# Side-chain swaps in a minibinder against lactoylglutathione lyase

The target is lactoylglutathione lyase from Bacteroidota, possibly a single domain of it.

Target sequence: MKRITLITAILFSIIFQKAMAQNQPKNAPAILNHIAVYVADLNKATTFYESVFNLKIIPEPFKDNRHTWFTLGPAGQLHLIQGAKGNETFDKNAHLCFSVPSVDDFIKKLNAKNISFEDWSGNEKGITLRVDGVKQIYFKDSDGHWLEVNDAK

Starting minibinder: QLGRDYEFRENGDDDSVDMDIRIEGDRLDVNIKMKKDGYSYTLAFVVKKVDKDGKKVWNAEAKEKLRELAKVLEKFNPKAAAIIKEVLAEVNKQ

Here is the predicted structure of the unmutated complex.
């Protein structure tokens, strides 16, 4: 009896996956596939994104020690590409944004890692509060790229 | 019409509020800085009246922003939230 139930569940999953693929609309919006980030030190950047955002590394096809790929689940992938010069300054208006369940808990993680953060206006350890109650903070990755973290749902 | 200012400042041991809100002409400016539980918060926005039938009016979105802000501030400082409700009452009167 358990074997019959398992086989039925597997067959249903396979049929469902095929039906979903066949029903994609002709005029569907483009889907974000990935964002690439240019980095000077791949190992340092990989450690940063993996540990700060708890991202999962996935296989990549190059095998050249110059690429790290992370899954972002349904949101696509984050690709790190080694080759940047380093010591660059970036405009805060150009930033990646990640949402977390609790900005307060995320801040504790940044503090434990000695990573500085600020509000939008540059006030150290400040939090930008949106009118709808969403908390937002800003900080830099290991290469100086701007990042936003918020608790938007 | 004359400008209206809503100011509120309160300093405690661990908490503080510094609120400045101004309604003048077609413009509402909100600037709020708070400290709570060791963290500093900033909230700022501007809303403007919109054109409706040749008149400048506060639209439903502006009023909803003030309602949402009052709800948010209840968790930080109920007196500050009460001031937002006063601002909403003035907006509704205009």
């Amino acid at each position: 009896m358990k074997r019959i139930t398992l086989i039925t569940a597997i067959l249903f999953s396979i049929i469902f996956q095929k039906a979903m693929a066949q029903n994609q609309p002709k005029n569907a919006p483009a889907i974000l596939n990935h964002i690439a980030v240019y980095v000077a030190d791949l190992n340092k950047a990989t450690t940063f994104y993996e540990s700060v955002f708890n991202l999962k590394i996935i296989p990549e096809p190059f095998k050249d020690n110059r690429h790290t790929w992370f899954t972002l689940g349904p949101a696509g992938q984050l690709h790190l590409i080694q080759g940047a010069k380093g010591n660059e300054t970036f405009d805060k208006n150009a930033h990646l944004c990640f949402s977390v369940p609790s900005v307060d808990d995320f801040i504790k993680k940044l503090n434990a890692k000695n990573i500085s953060f600020e509000d939008w206006s540059g006030n150290e350890k400040g939090i930008t509060l949106r009118v709808d109650g969403v908390k937002q903070i800003y900080f830099k990755d290991s290469d100086g790229h701007w990042l936003e973290v918020n608790d938007a749902k | 019409q004359l400008g209206r200012d809503y100011e509120f400042r309160e300093n405690g041991d661990d908490d503080s509020v510094d609120m400045d809100i101004r309604i003048e002409g077609d413009r509402l400016d909100v600037n709020i800085k708070m400290k709570k539980d060791g963290y500093s918060y900033t909230l700022a926005f501007v809303v403007k009246k919109v054109d409706k039938d040749g008149k400048k009016v506060w639209n439903a979105e502006a009023k909803e922003k003030l309602r949402e802000l009052a709800k948010v501030l209840e968790k930080f400082n109920p007196k500050a939230a009460a001031i937002i409700k006063e601002v909403l009452a003035e907006v509704n009167k205009q």

Nothing here is measured: all structures and effects on binding are model predictions.

## Y to E at position 39, F to N at position 45

Both residues lie on the binder's fourth strand, Y39 against target I107 and I127, and F45 against target V131. With these swaps, the target is predicted to find the binder a far looser partner than the starting design. The variant cannot be placed reliably. Short polar groups probably suit these nonpolar contacts poorly, though either swap could be responsible.

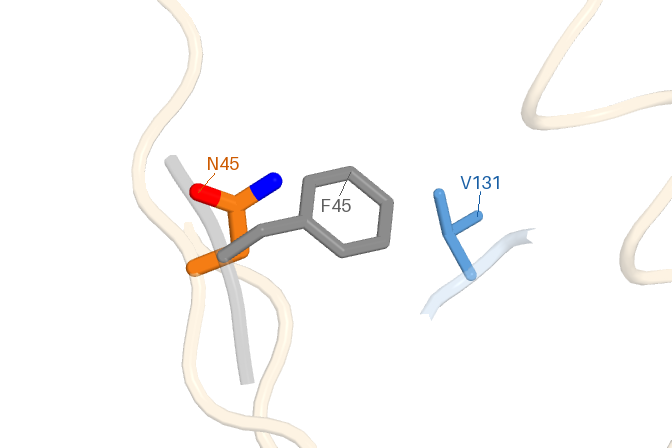
F to N at position 45 near target V131, overlaid on the earlier pose, with the old side chain gray, the new one orange and target residues blue. Each close-up shows one of several predicted models, with close polar atoms joined by dashes; the text follows the consensus of the predictions, so the two can differ.

## Y to K at position 39

Binder Y39, resting on target I107 and I127, now changes alone. Predicted binding is better than that of the starting design, and K39 is carried forward. It touches target I127 and D104. Lysine's hydrocarbon stem likely preserves nonpolar contact while its positive tip complements the aspartate.

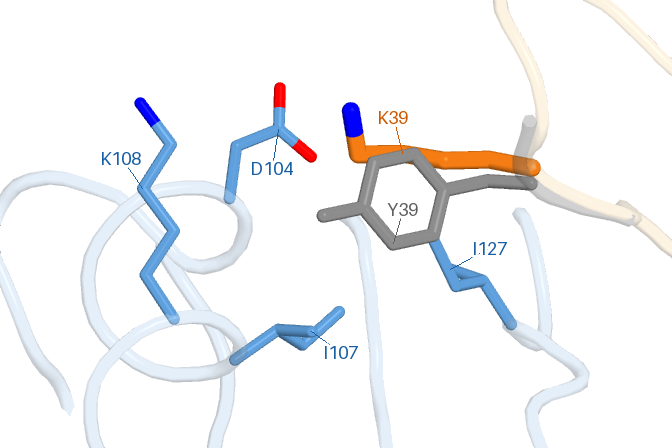
Y to K at position 39, with target D104, I107 and I127.

## V to T at position 72, F to Y at position 76

On the binder's first helix, V72 meets target L129 and G133, and F76 meets L129. In the model, these swaps make the binder superior to the best design so far, and both are kept.

The old contacts persist, and T72 adds hydrogen bonds to the backbone of target V131 and G133. Binder L43 also gains contact with target V131, and binder E68 with target D132. Threonine, shaped like valine but bearing a hydroxyl, plausibly anchors this target loop, although Y76 may contribute too.

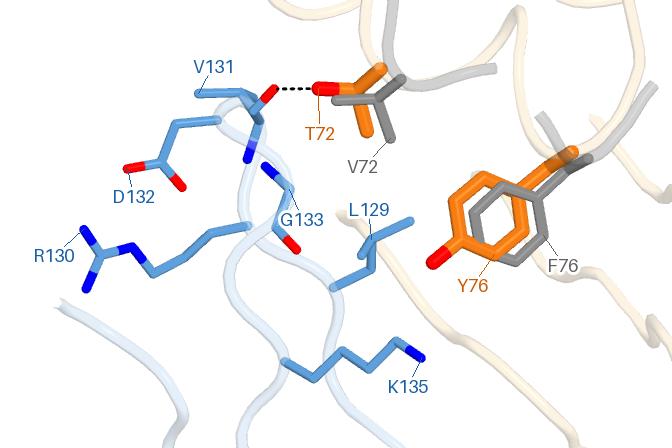
V to T at position 72 and F to Y at position 76, with target L129, V131 and G133.

## Y to D at position 41, T to V at position 72

Binder Y41, on the fourth strand, lies against target I127 and K135, while T72 hydrogen-bonds to the target loop. With both replaced, the target is expected to find a much looser partner than the best design so far. No dependable pose emerges. Valine forfeits the hydroxyl, but the starting design accommodates it, so losing the ring at 41 is the likelier cause.

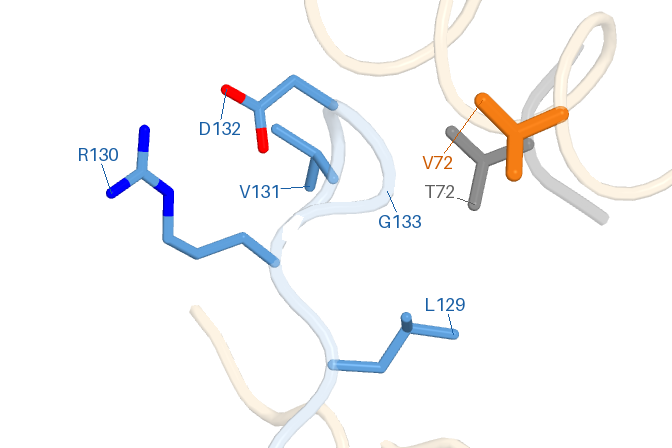
T to V at position 72, overlaid on the earlier pose, with target L129, V131 and G133.

## Y to H at position 41

This swap changes only the binder tyrosine that covers target I127 and K135. Computed binding is far worse than that of the best design so far, and the binder's placement becomes uncertain. Histidine's smaller, more polar ring probably cannot cover the isoleucine and the lysine's stem as tyrosine does.

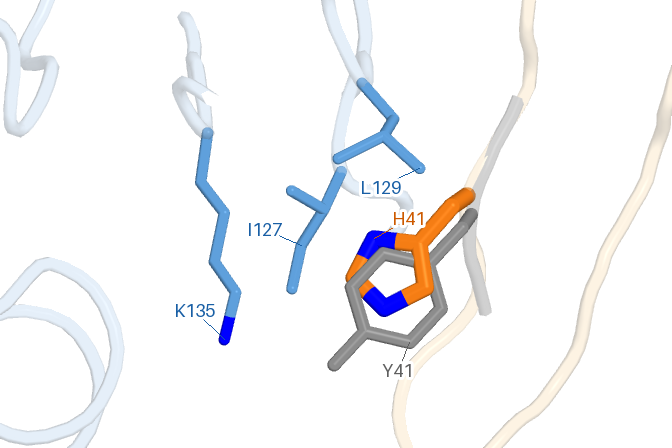
Y to H at position 41, overlaid on the earlier pose, with target I127 and K135.

## L to M at position 43

Binder L43, on the fourth strand, touches target L129 and V131. Methionine leaves predicted binding on par with the best design so far, and is not adopted. It keeps both contacts, though binder L69 loses touch with target V131. A flexible nonpolar chain of similar size apparently serves equally well.

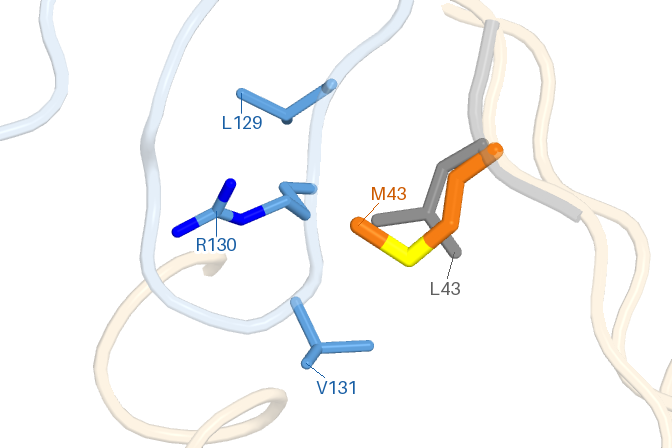
L to M at position 43, with target L129 and V131.

## L to Y at position 69

Binder L69 faces target V131 from the first helix. With tyrosine here, the target is predicted to find a far looser partner than the best design so far. Y69 still reaches target V131, but binder L43, F45 and K65 all lose it, suggesting that the bulky ring crowds out its neighbours.

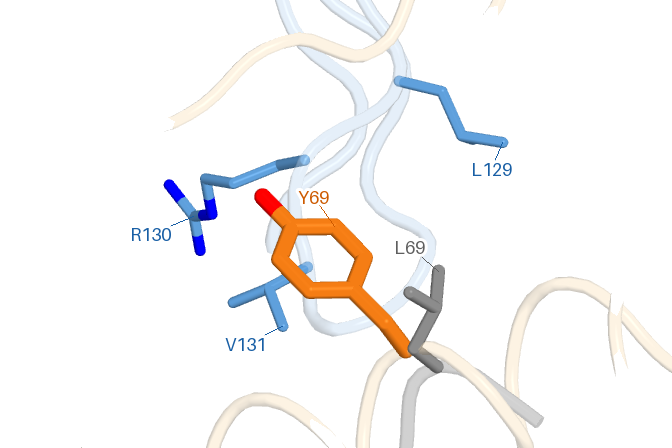
L to Y at position 69, with target L129, R130 and V131.

## K to E at position 52, L to A at position 69

Binder K52, on the fifth strand, has no lasting target contact, whereas L69 touches target V131. Modelled binding after these swaps matches that of the best design so far, and neither is kept. E52 stays clear of the target, A69 still meets V131, and binder K39's contact with target D104 becomes a salt bridge. Position 69 seems not to need leucine's full bulk.

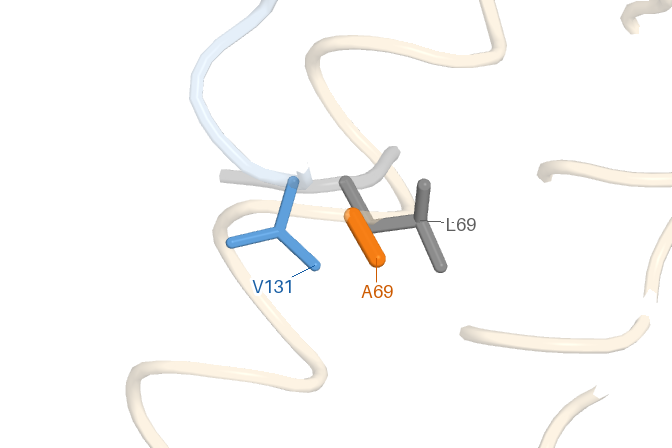
L to A at position 69, with target V131.

## L to W at position 43

Binder L43 sits against target L129 and V131. Tryptophan is predicted to make the binder far inferior to the best design so far. The model finds no convincing arrangement, probably because the rigid double ring overfills a space that accepts leucine or methionine.

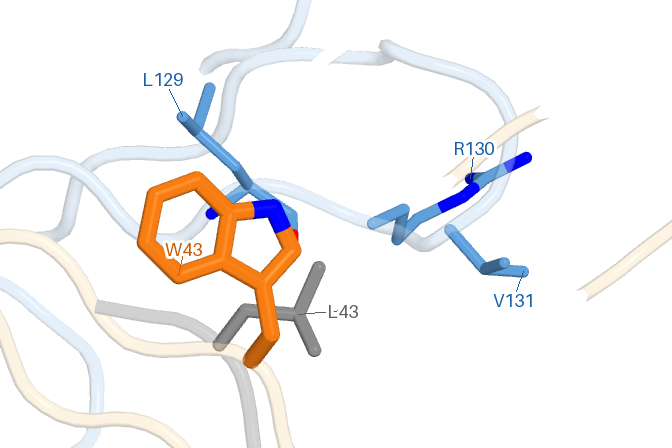
L to W at position 43, with target L129 and V131.

## Y to Q at position 41, L to I at position 43, L to T at position 69

Binder Y41 contacts target I127 and K135, L43 contacts target L129 and V131, and L69 contacts V131. With all three swapped, the target is expected to find a much looser partner than the best design so far. The pose is unresolved. Losing Y41 might suffice, as with histidine, so little can be concluded about the other swaps.

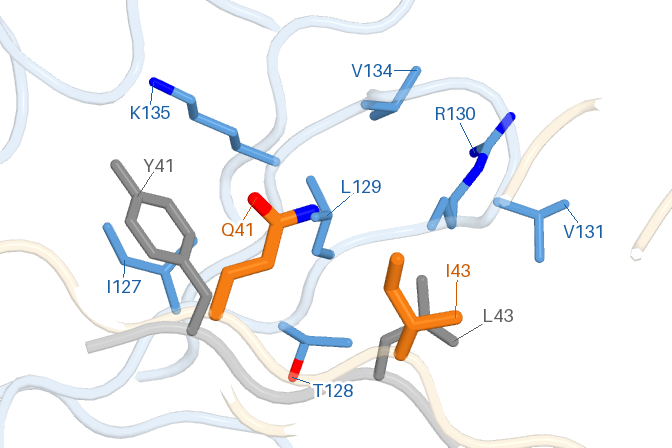
Y to Q at position 41 and L to I at position 43, overlaid on the earlier pose, with target I127, L129, V131 and K135.

## L to M at position 43, E to L at position 68

Binder L43 touches target L129 and V131, and E68, on the first helix, lies against the like-charged target D132. Predicted binding is on par with that of the best design so far, which stays unchanged. M43 retains only target L129, and L68 just grazes V131. Any relief of charge repulsion may be small, or offset by lost contact.

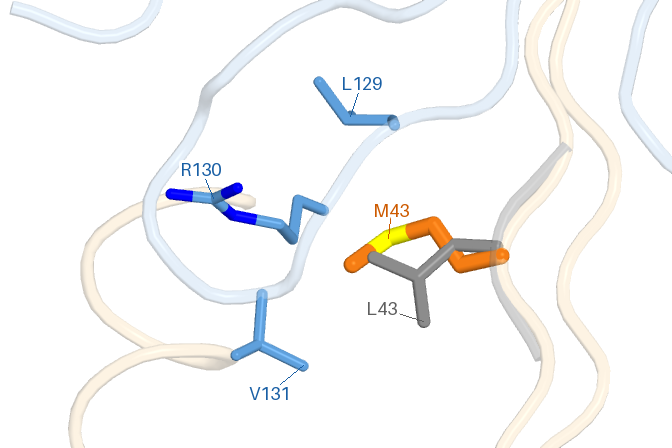
L to M at position 43, with target L129 and V131.

## G to D at position 3, T to Y at position 42, E to L at position 68

Binder G3, in a loop, makes no persistent target contact, and E68 adjoins target D132. On the fourth strand, T42 hydrogen-bonds to target D119 and pairs its backbone with target I127 and L129. In the model, these swaps make the binder superior to the best design so far, and all three are carried forward.

Y42 keeps the backbone pairing and trades the D119 hydrogen bond for broader contact with target D119, N123 and G126. D3 remains off the interface, and L68 only brushes target V131. The new ring is the likeliest source of the gain, though no variant isolates it.

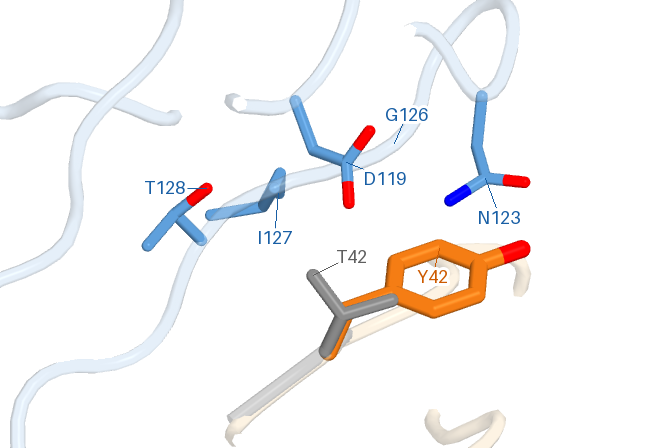
T to Y at position 42, with target D119, N123 and G126.

## Y to N at position 41

Binder Y41 still covers target I127 and K135. With asparagine, the target is predicted to find a far looser partner than the best design so far. The complex has no reliable pose. Like the earlier replacements, this small polar group presumably offers too little nonpolar surface.

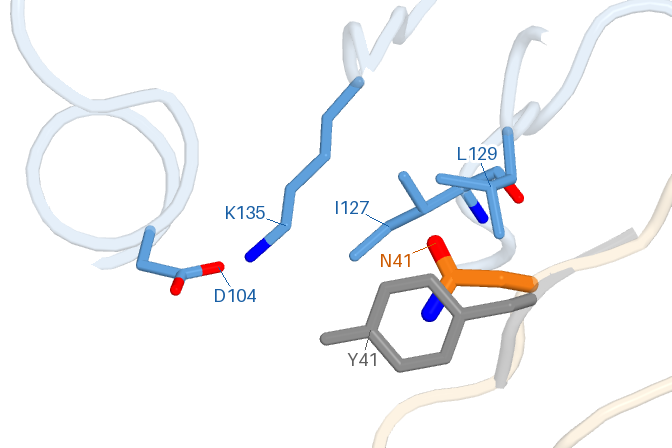
Y to N at position 41, overlaid on the earlier pose, with target I127 and K135.

## Y to I at position 42, T to H at position 72

Binder Y42 spans target D119, N123 and G126, while T72 touches target L129 and G133 and bonds to the backbone of V131 and G133. Computed binding after these swaps is far worse than that of the best design so far.

I42 keeps the strand pairing but otherwise reaches only target D119. H72 touches target D132 and G133 and bonds to the D132 backbone, giving up L129 and both earlier bonds. Reduced coverage at 42 and a poorer fit at 72 could each contribute.

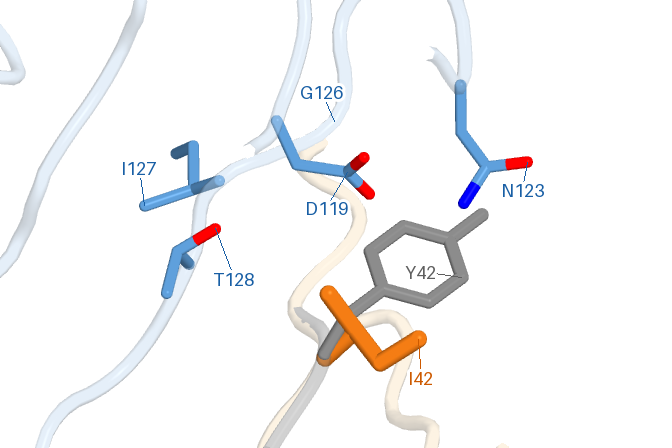
Y to I at position 42, with target D119, N123 and G126.

## K to R at position 39, L to E at position 69

Binder K39 contacts target D104 and I127, and L69 now only skims target V131. These swaps are predicted to make the binder far inferior to the best design so far. Its position cannot be established. Arginine preserves the charge, so glutamate beside a nonpolar cluster is the stronger suspect, but the effects are not separated.

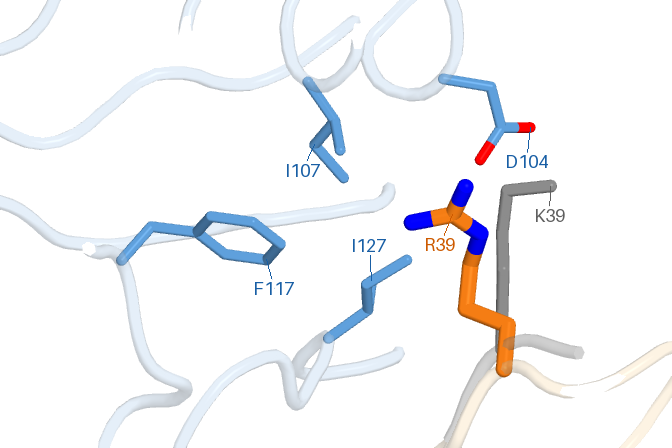
K to R at position 39, with target D104, I107 and I127.

## L to A at position 68

Binder L68 makes marginal contact with target V131. With alanine, the target is expected to find an essentially unchanged partner, and the best design so far keeps leucine. A68 grazes the same valine, suggesting that size matters little at this edge.

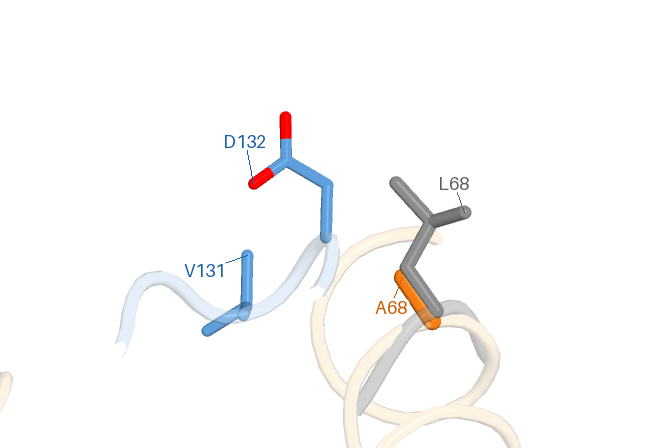
L to A at position 68, with target V131 and D132.

## S to G at position 40, Y to A at position 41

On the fourth strand, binder S40 pairs its backbone with target I127, and Y41 covers target I127 and K135. Modelled binding is far worse than that of the best design so far, with no trustworthy pose. Alanine removes the ring, probably enough by itself, and flexible glycine may also loosen the strand.

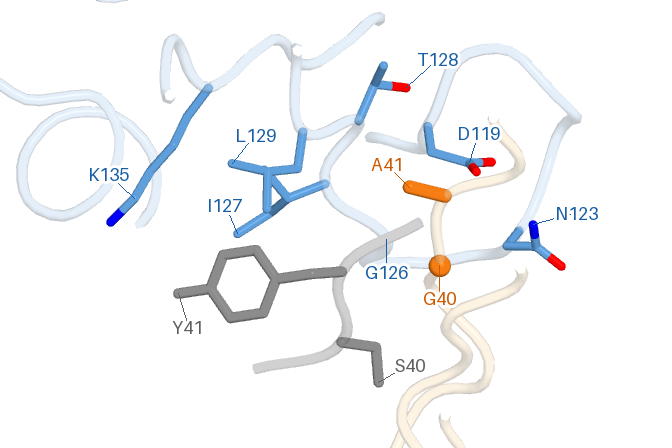
S to G at position 40 and Y to A at position 41, overlaid on the earlier pose, with target I127 and K135.

## L to R at position 43, K to T at position 65

Binder L43 touches target L129 and V131, and K65, on the first helix, also touches V131. These swaps are predicted to make the binder far inferior to the best design so far. The pose shifts, and neither new residue holds a target contact. Arginine's charge likely suits the nonpolar patch poorly, though shortening residue 65 may also matter.

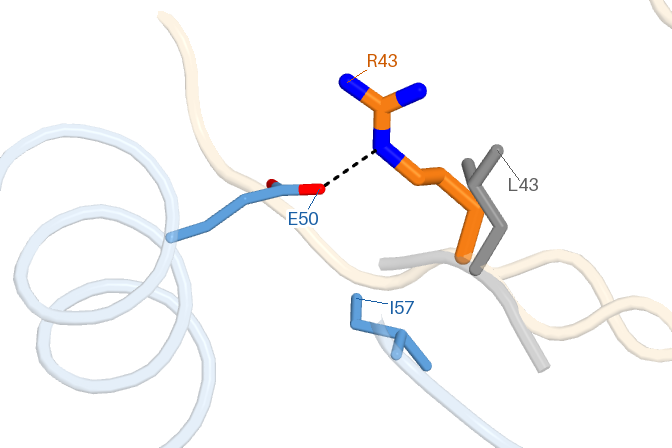
L to R at position 43, with the old binder overlaid on the new pose, near target E50 and I57.

## What the target wants from a binder

The best design overall carries D3, K39, Y42, L68, T72 and Y76. It is predicted to bind far better than the starting design, with a confidently modelled interface.

Final sequence: QLDRDYEFRENGDDDSVDMDIRIEGDRLDVNIKMKKDGKSYYLAFVVKKVDKDGKKVWNAEAKEKLRLLAKTLEKYNPKAAAIIKEVLAEVNKQ

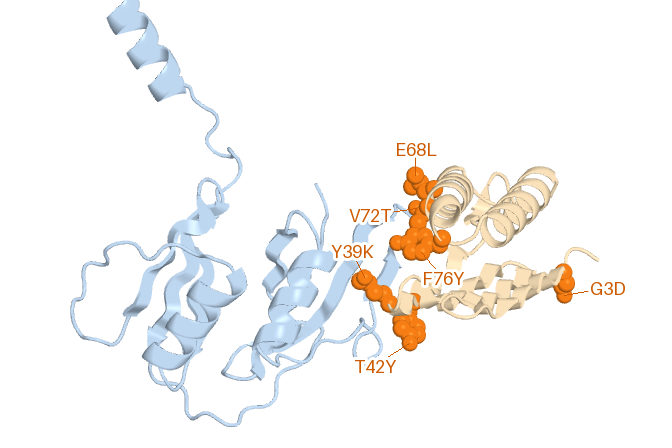
The final complex, with the target pale blue, the binder pale orange and side chains that differ from the start as orange spheres.

The predictions favor a binder strand whose backbone, at positions 40 and 42, pairs with target I127 and L129. Along it, they favor lysine at 39 near target D104, tyrosine at 41 over target I127 and K135, and probably tyrosine at 42 across target D119, N123 and G126. Position 43 suits a medium nonpolar chain, leucine or methionine, against target L129 and V131.

Binder F45 and K65 also contact target V131, though neither is varied alone. On the helix, the favored pair is T72, bonded to the target loop's backbone, and Y76, against target L129. Positions 68 and 69 tolerate alanine.

The predictions weigh most clearly against replacing binder Y41 with smaller or more polar residues, and against large rings at 43 or 69. Charges at those two positions also look unfavorable, although that evidence comes only from combined swaps.